# A helical minibinder against a bacterial response regulator

The target is a bacterial response regulator, or one domain of it: MNDTTEQETPRRKKVLLIDDEEDFCFFVKLNLEKTGKYEVITTTSGETGLIMASKEHPDLVLLDIIMPDMNGGQVAGLLLDDANTKDIPVLFITAIASRSETQSQDGIIGGRMFIAKPVTAEELEIKIDSVLHE

The starting design is a 93-residue minibinder: NKEDEILEIVEEAFKEYADEIIEEYDLSPEQEAALYRLFDKYKEDIRDFLQYLMRGSDDDDARDVIRIVFLILKEYFRRIRKDYKEILEILKQ

Modelled complex:
């Protein structure tokens, strides 16, 4: 039953990280790829990130709020405008953890998903799996 | 109009924070002007986020939009010290 094993081997989820801090990009890529569950592509540019999202079709975009060329709001809006990328879930990266008045579902406000910096690789993995329903 | 109302709240938050920064670092009038130019840039960034937020949300929960805006505001407030450290240094204690 050779083909059964290939069908049951989980395909790595592709994660695009758009964040202007090169050290954070390197940290995330290294630690997430070590798990064997993710392929991580990174960029420090919002404009390049939009191109990569359209061409690489990631399963998830991790998106910084503040970037020098294009802010996270511009990137998120343009992702929604593009039919190739509008369905890709976006997880915003913030230095401040949010609180919900109604629920203890930290990081979800108004249907948008946030994760706080600084963040451990374990915290990222848990949140990514939750967003992707793994 | 909702966008303008929320941005007025953002403007007031920037003015209050500006007063704190000016006093804490004893800014000169030229440094005060530079701070306000930076806040004008940040307000435009927040406008972009607000426009994004309003595309995907119902009209009936302005409270959630305001919370996200204040979260983003706090992110920009934290960034101010980094930007001033890299550019001006004299604003740092």
């Amino acid at each position: 039953m050779n083909d059964t094993t290939e069908q049951e081997t989980p395909r790595r989820k592709k994660v695009l990280l758009i964040d202007d801090e090169e050290d954070f990009c390197f940290f995330v890529k290294l630690n997430l790829e070590k798990t064997g569950k993710y392929e991580v592509i990174t960029t420090t540019s919002g404009e390049t990130g939009l191109i990569m999202a359209s061409k690489e079709h990631p399963d998830l975009v991790l998106l910084d709020i503040i970037m020098p060329d294009m802010n996270g709001g511009q990137v998120a809006g343009l992702l929604l405008d593009d039919a190739n990328t509008k369905d890709i879930p976006v997880l915003f990266i913030t230095a401040i953890a949010s609180r919900s008045e109604t629920q203890s579902q930290d990081g979800i406000i108004g249907g948008r998903m946030f994760i706080a910096k600084p963040v451990t690789a374990e915290e990222l993995e848990i949140k990514i799996d939750s967003v992707l329903h793994e | 109009n909702k966008e303008d109302e929320i941005l007025e709240i953002v403007e007031e938050a920037f003015k209050e924070y500006a007063d704190e920064i000016i006093e804490e670092y004893d800014l000169s009038p030229e440094q005060e002007a530079a701070l306000y130019r930076l806040f004008d840039k940040y307000k435009e960034d927040i406008r972009d986020f607000l426009q994004y937020l309003m595309r995907g949300s119902d009209d009936d929960d302005a409270r959630d939009v305001i919370r996200i805006v204040f979260l983003i505001l706090k992110e920009y407030f934290r960034r101010i010290r980094k930007d001033y450290k890299e550019i001006l240094e004299i604003l740092k204690q």

## The site

The binder presents its second and third helices. From helix 2, D45 and D48 hydrogen-bond to target N71, F49 lies over target I65, G72, G73 and F92, and Y52 meets target A76, L80 and F92. Helix 3 runs past target I109 and F114 toward target I66, T94 and A95.

All structures and binding outcomes here come from computational prediction, with no assay behind them. Each candidate is made from the running best and compared with it.

## Helix 3 along the target's loops

L71F+Y76L underperforms in silico. Binder residue 71 trades target T94 and F114 for I96, A97, E101 and I109, while L76 still reaches target I66. Binder E75 loses its hydrogen bond to target T94, so the pair may shift the helix unfavorably.

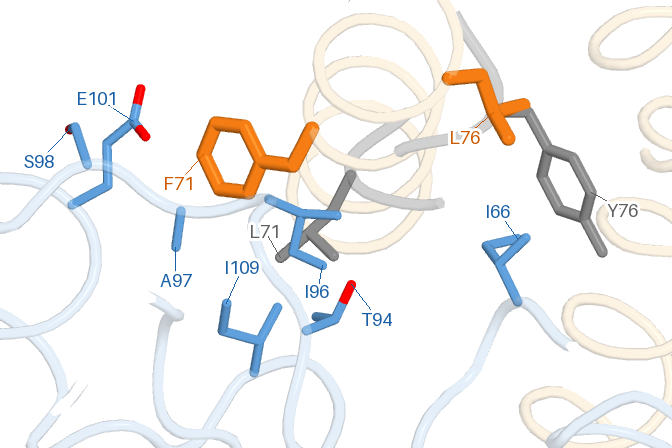
L71F+Y76L near target I66, T94, I96 and I109, with old side chains gray, new ones orange and target residues blue. Dashes in these pictures mark polar contacts in a single prediction; the text counts only contacts that most of the models share.

R67M+R78L is predicted to be neutral. The methionine makes fuller contact with target I109, and the leucine finds target I96. Those nonpolar gains may be offset by losing the bond from binder R78 to the target A95 backbone and the salt bridge from binder R79 to target D20.

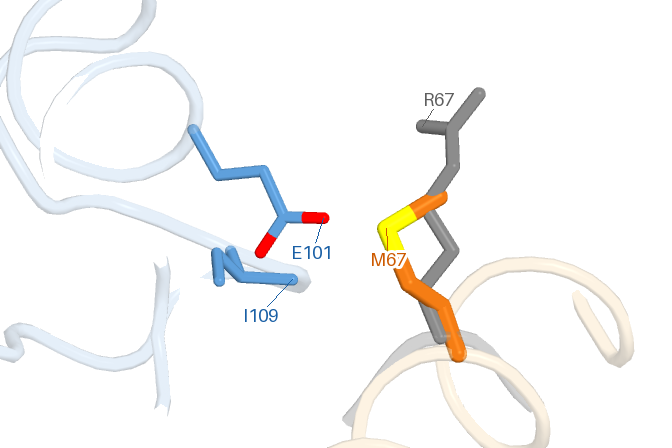
R67M beside target E101 and I109.

## Helix 2 over the target's N71 to Q74

For D48G+S57A the predicted effect is negative. Glycine gives up the aspartate's hydrogen bond to target N71 and its contact with target Q74, and it is also a poor helix former. Binder residue 57 has little contact to lose, which makes D48G the likelier cause.

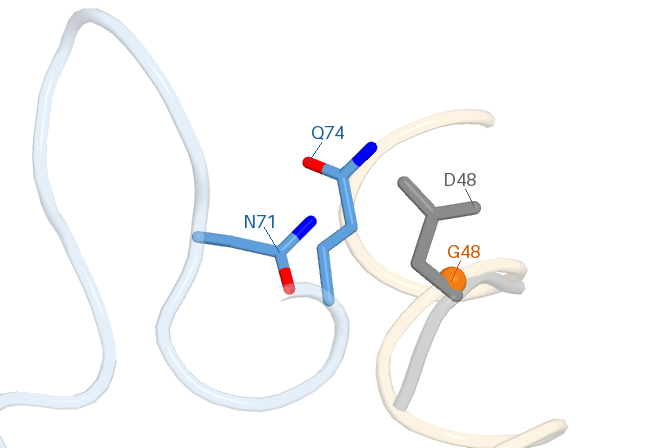
D48G beside target N71 and Q74.

F49T+I68V is predicted to be deleterious. Valine keeps the isoleucine's partners, target I109 and F114, but threonine only grazes the surface the phenylalanine covered and no longer reaches target F92. Glycines leave backbone exposed, and a broad ring probably covers the target's G72 and G73 better.

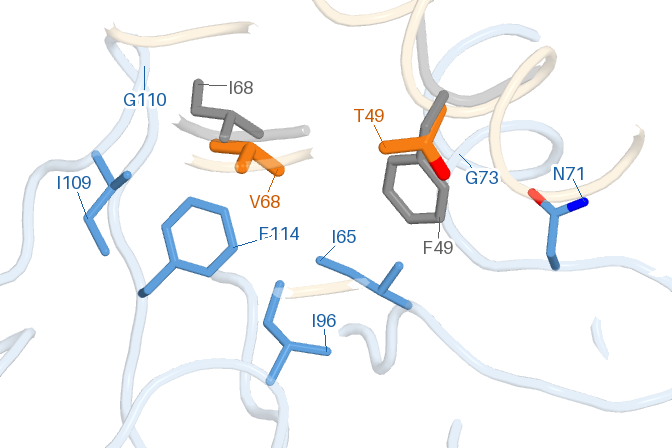
F49T+I68V with target I65, G73, I109 and F114.

F49H+E75A underperforms badly in silico. Histidine hydrogen-bonds to the backbone of target I65 and G73 but loses target F92. Alanine touches target I96 and forfeits the glutamate's bonds to target T94 and A95. Either change could be responsible, and the histidine's new bonds do not rescue the pair.

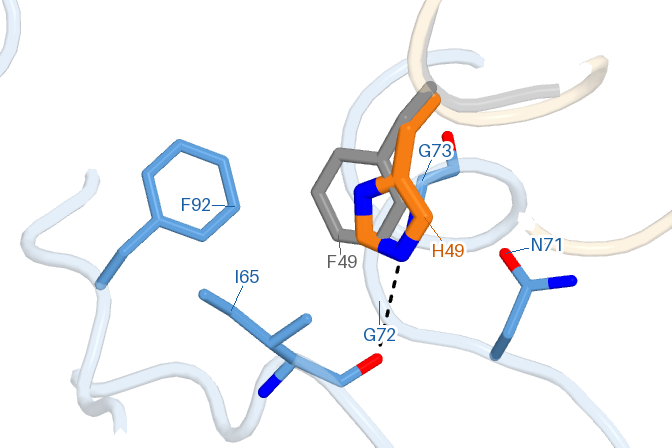
F49H among target I65, G72, G73 and F92.

## Around the target's F92, M113 and F114

L53F+F77Q outperforms the starting design in silico, and both changes are carried forward. Where the leucine met target R112, the phenylalanine sits against target F92, M113 and F114, a hydrophobic cluster well suited to a ring. Binder residue 77 has no lasting target contact either way, so the ring is the likelier source of the gain.

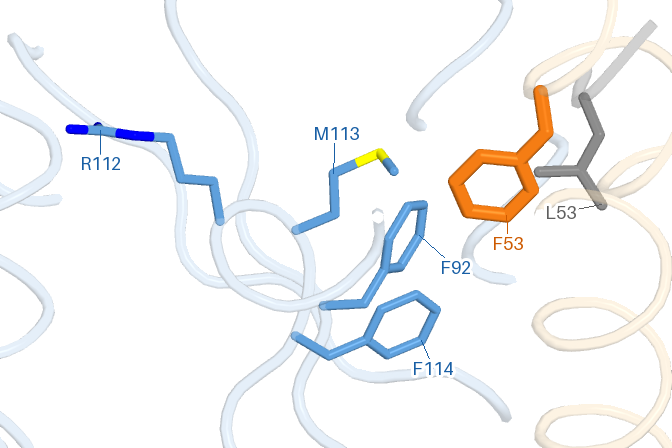
L53F with target F92, R112, M113 and F114.

The predicted effect of I68R+L71F+R78F is positive, and this becomes the running best. Binder R68 lies along target M113 and F114, presumably using its aliphatic stem. Binder F71 keeps target F114 and exchanges A97 for E101 and T102, while F78 only brushes target A95. Credit cannot be divided, and L71F has now appeared in both a loss and a gain.

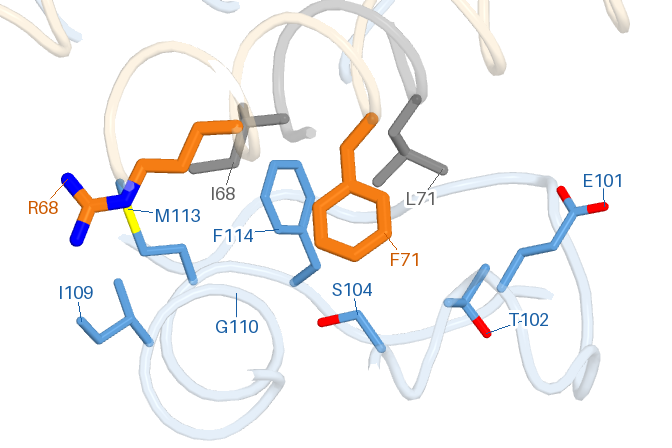
L71F+I68R near target E101, T102, M113 and F114.

F49H+Y52I+Y76M is predicted to be strongly deleterious, with no reliable docking to inspect. Three aromatics are replaced together: binder F49 and Y52, which share target F92, and Y76, which rests on target I66. Losing that much nonpolar cover is a plausible explanation.

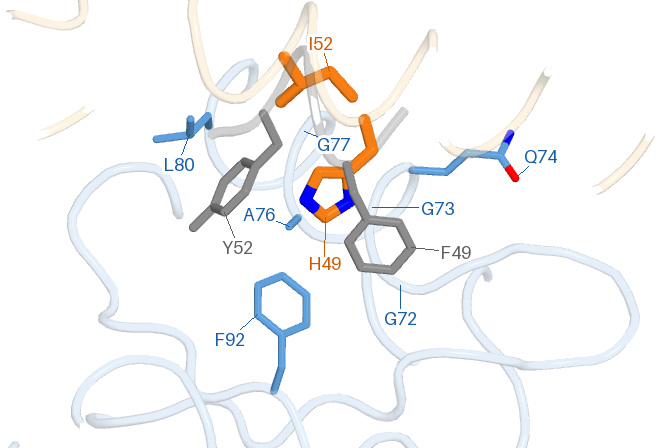
F49H+Y52I, overlaid on the earlier design's pose, with target G72, G73, A76, L80 and F92.

## Around the target's I65, I66 and T94

With R68L+E75F+F78Y the predicted effect is strongly negative, and the binder's placement becomes uncertain. In the running best, E75 fits among target I65, I66, T94 and A95, hydrogen-bonding to the last two. A phenyl ring cannot make those bonds and may be too bulky, though the other changes could contribute.

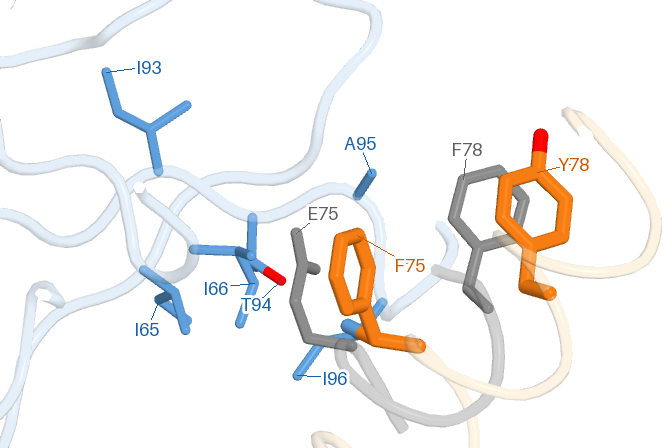
E75F+F78Y near target I65, I66, T94 and A95.

E75V+Y76W also falls far short in silico, leaving no trustworthy complex. Both original residues touch target I66. A branched valine next to a larger indole may fit poorly around it, but that is conjecture.

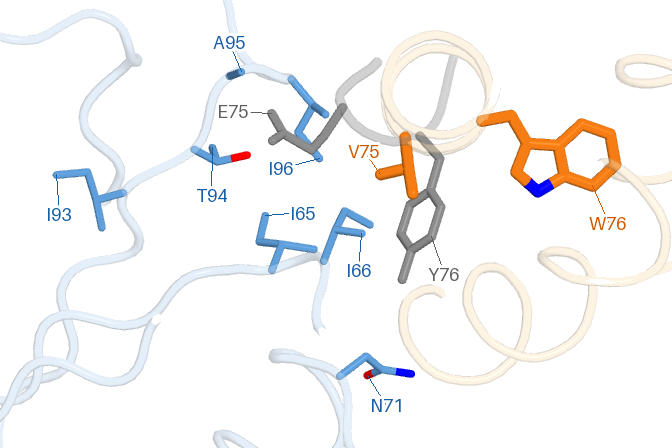
E75V+Y76W near target I65, I66, T94 and A95.

D45E+I72Y is predicted to be highly deleterious, again without a dependable binding mode. Binder I72 sits between target I65 and F114, where tyrosine may be too large. The longer glutamate could also misplace the hydrogen bond from binder residue 45 to target N71.

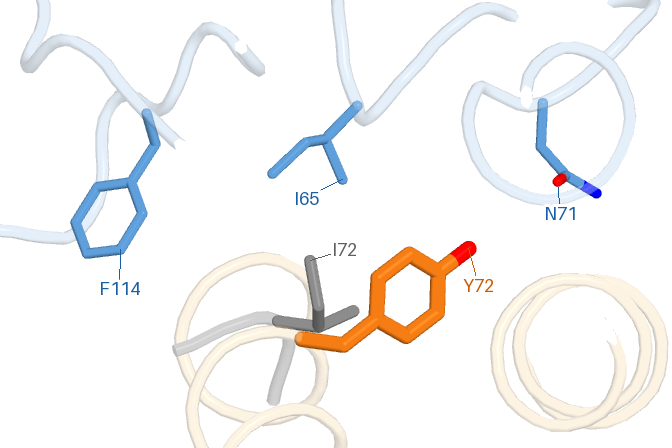
I72Y with target I65, N71 and F114.

D48F+R55K+E75K underperforms by a wide margin in silico, and its position on the target is unresolved. It alters three polar anchors: binder D48 at target N71, the salt bridge from binder R55 to target D81, and binder E75 at target T94. Lysine could keep the salt bridge, but phenylalanine cannot replace the first bond, and E75K reverses a charge.

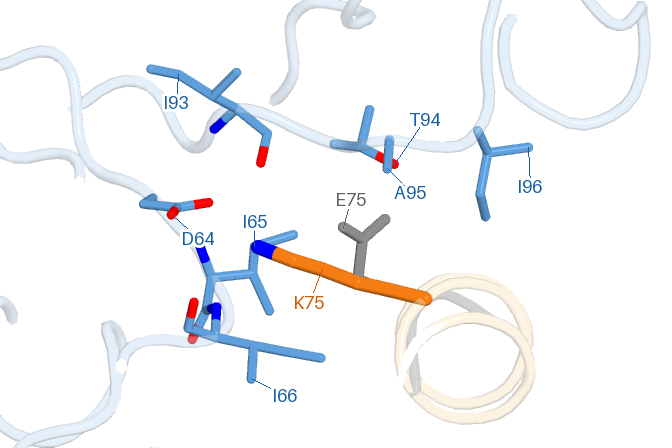
E75K, overlaid on the earlier design's pose, near target D64, I66, T94 and A95.

## The two flanks, from the target's N71 to its M113

F53M+F71I is predicted to be neutral. Methionine keeps target M113 but loses F92, and isoleucine keeps target F114 while moving from E101 and T102 to A97. Both positions appear to tolerate a sizeable nonpolar side chain without a ring.

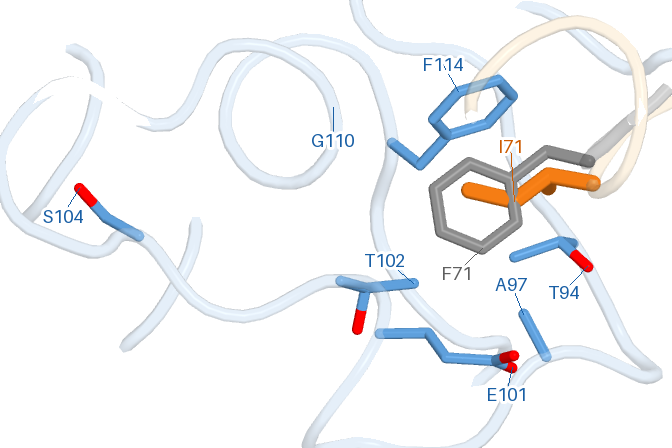
F71I near target A97, E101, T102 and F114.

D45T+D48S+R68K has a large negative predicted effect. Threonine preserves the hydrogen bond to target N71, but serine does not. Lysine retains target M113 and loses F114, and binder F49 slips off target N71. Weakening both flanks may matter, although these modest differences hardly explain the size of the drop.

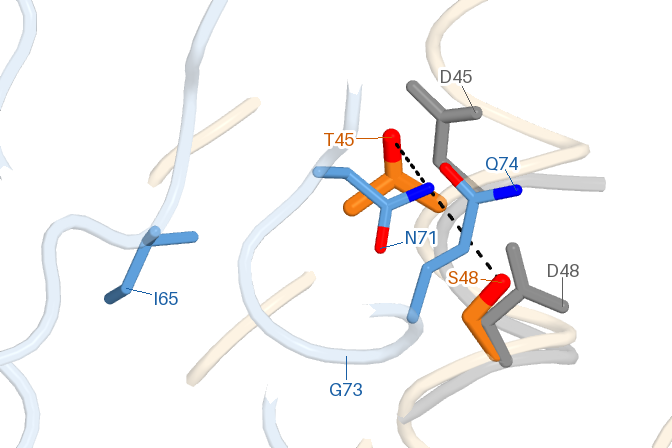
D48S+D45T beside target N71, G73 and Q74.

F53E+K74R underperforms in silico. It makes two salt bridges, binder E53 to target R112 and binder R74 to target E101, but residue 53 leaves target F92 and M113. Exposed ion pairs compete with water and probably cannot repay the lost hydrophobic contact.

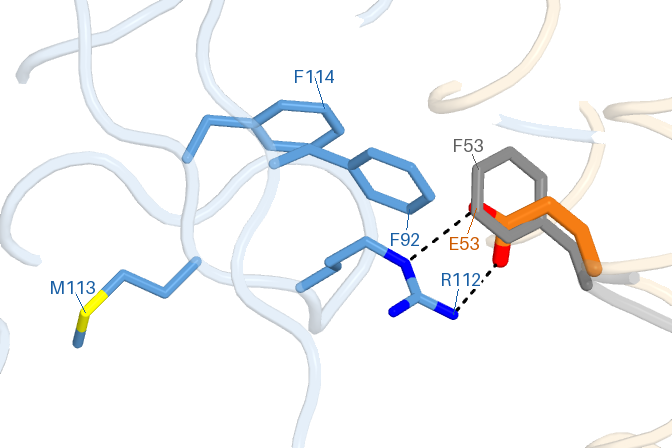
F53E with target F92, R112, M113 and F114.

## The target's L80 and the binder's wider surface

G56I+L88A is predicted to be beneficial and becomes the running best. Glycine offered the target no steady contact, whereas isoleucine reaches target L80 and M113, extending the hydrophobic patch of binder Y52 and F53. Binder residue 88 stays clear of the target, so I56 probably accounts for the gain.

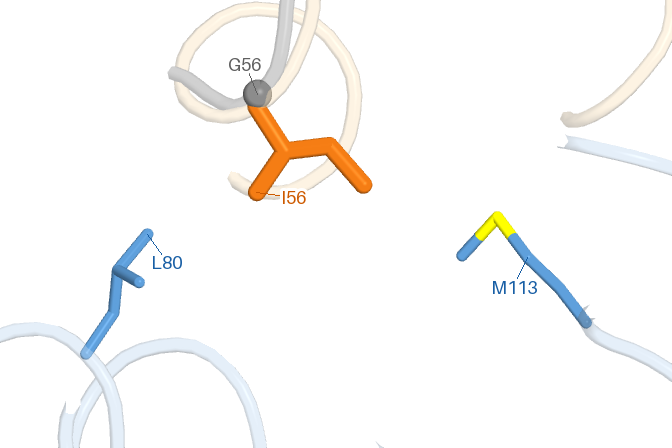
G56I beside target L80 and M113.

Y36R+E75A performs on a par with the running best in silico. Binder residue 36 is away from the interface. Alanine keeps only a touch on target T94 and loses both hydrogen bonds, while binder F53 and R68 gain target F114 and binder F78 gains target A97, perhaps compensating.

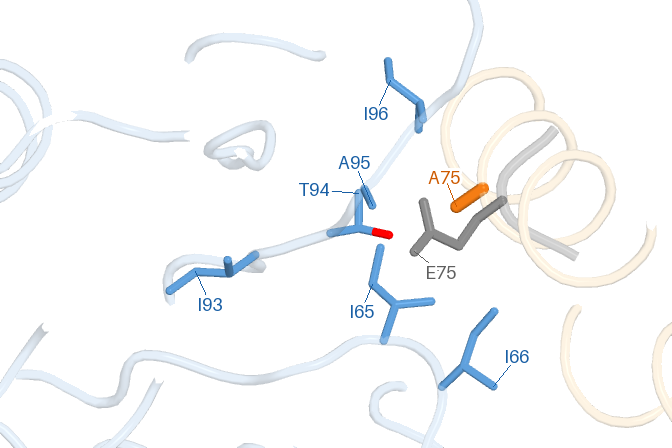
E75A near target I65, I66, T94 and A95.

E11R+E75A is likewise predicted to be neutral. Binder residue 11 makes no steady target contact, and the same contact shifts recur. The glutamate's bonds therefore look dispensable in this background, which points toward F49H as the problem in the earlier F49H+E75A candidate.

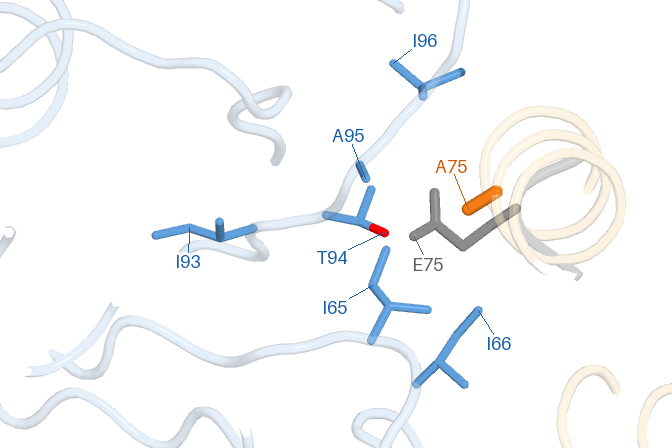
E75A with target I66, T94, A95 and I96.

## What this target wants

The overall best carries L53F+G56I+I68R+L71F+F77Q+R78F+L88A. It far outperforms the start in silico, with a confidently modelled interface: NKEDEILEIVEEAFKEYADEIIEEYDLSPEQEAALYRLFDKYKEDIRDFLQYFMRISDDDDARDVIRRVFFILKEYQFRIRKDYKEIAEILKQ

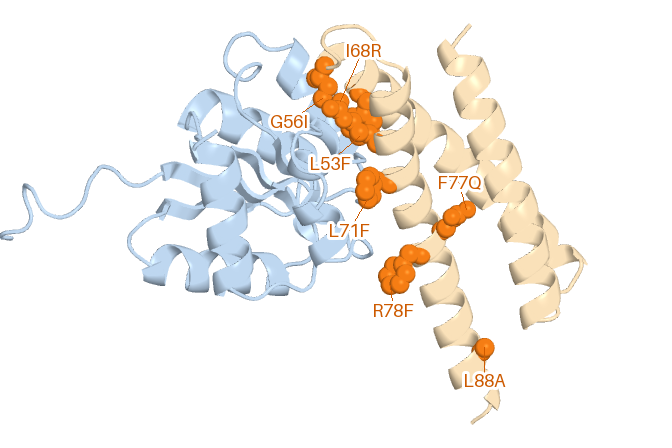
The whole final complex, target pale blue and binder pale orange, with side chains that differ from the start as orange spheres.

The predictions favor continuous nonpolar cover from binder helix 2: phenylalanine at 49 over target I65, G72, G73 and F92, tyrosine at 52, phenylalanine or methionine at 53, and isoleucine at 56 against target L80 and M113. Beside this patch, they favor keeping binder D45 and D48 on target N71, and binder R55 on target D81.

On binder helix 3, they favor arginine at 68 along target M113, phenylalanine or isoleucine at 71 against target F114, isoleucine at 72 and tyrosine at 76 on target I66. Position 75 accepts glutamate or alanine, whereas candidates with phenylalanine, valine or lysine there fare much worse.

Since every candidate combines changes, these preferences are inferences. The predictions argue against making binder residue 49 smaller or more polar, removing the carboxylate at 48, enlarging 72, or trading hydrophobic contact at 53 for a salt bridge.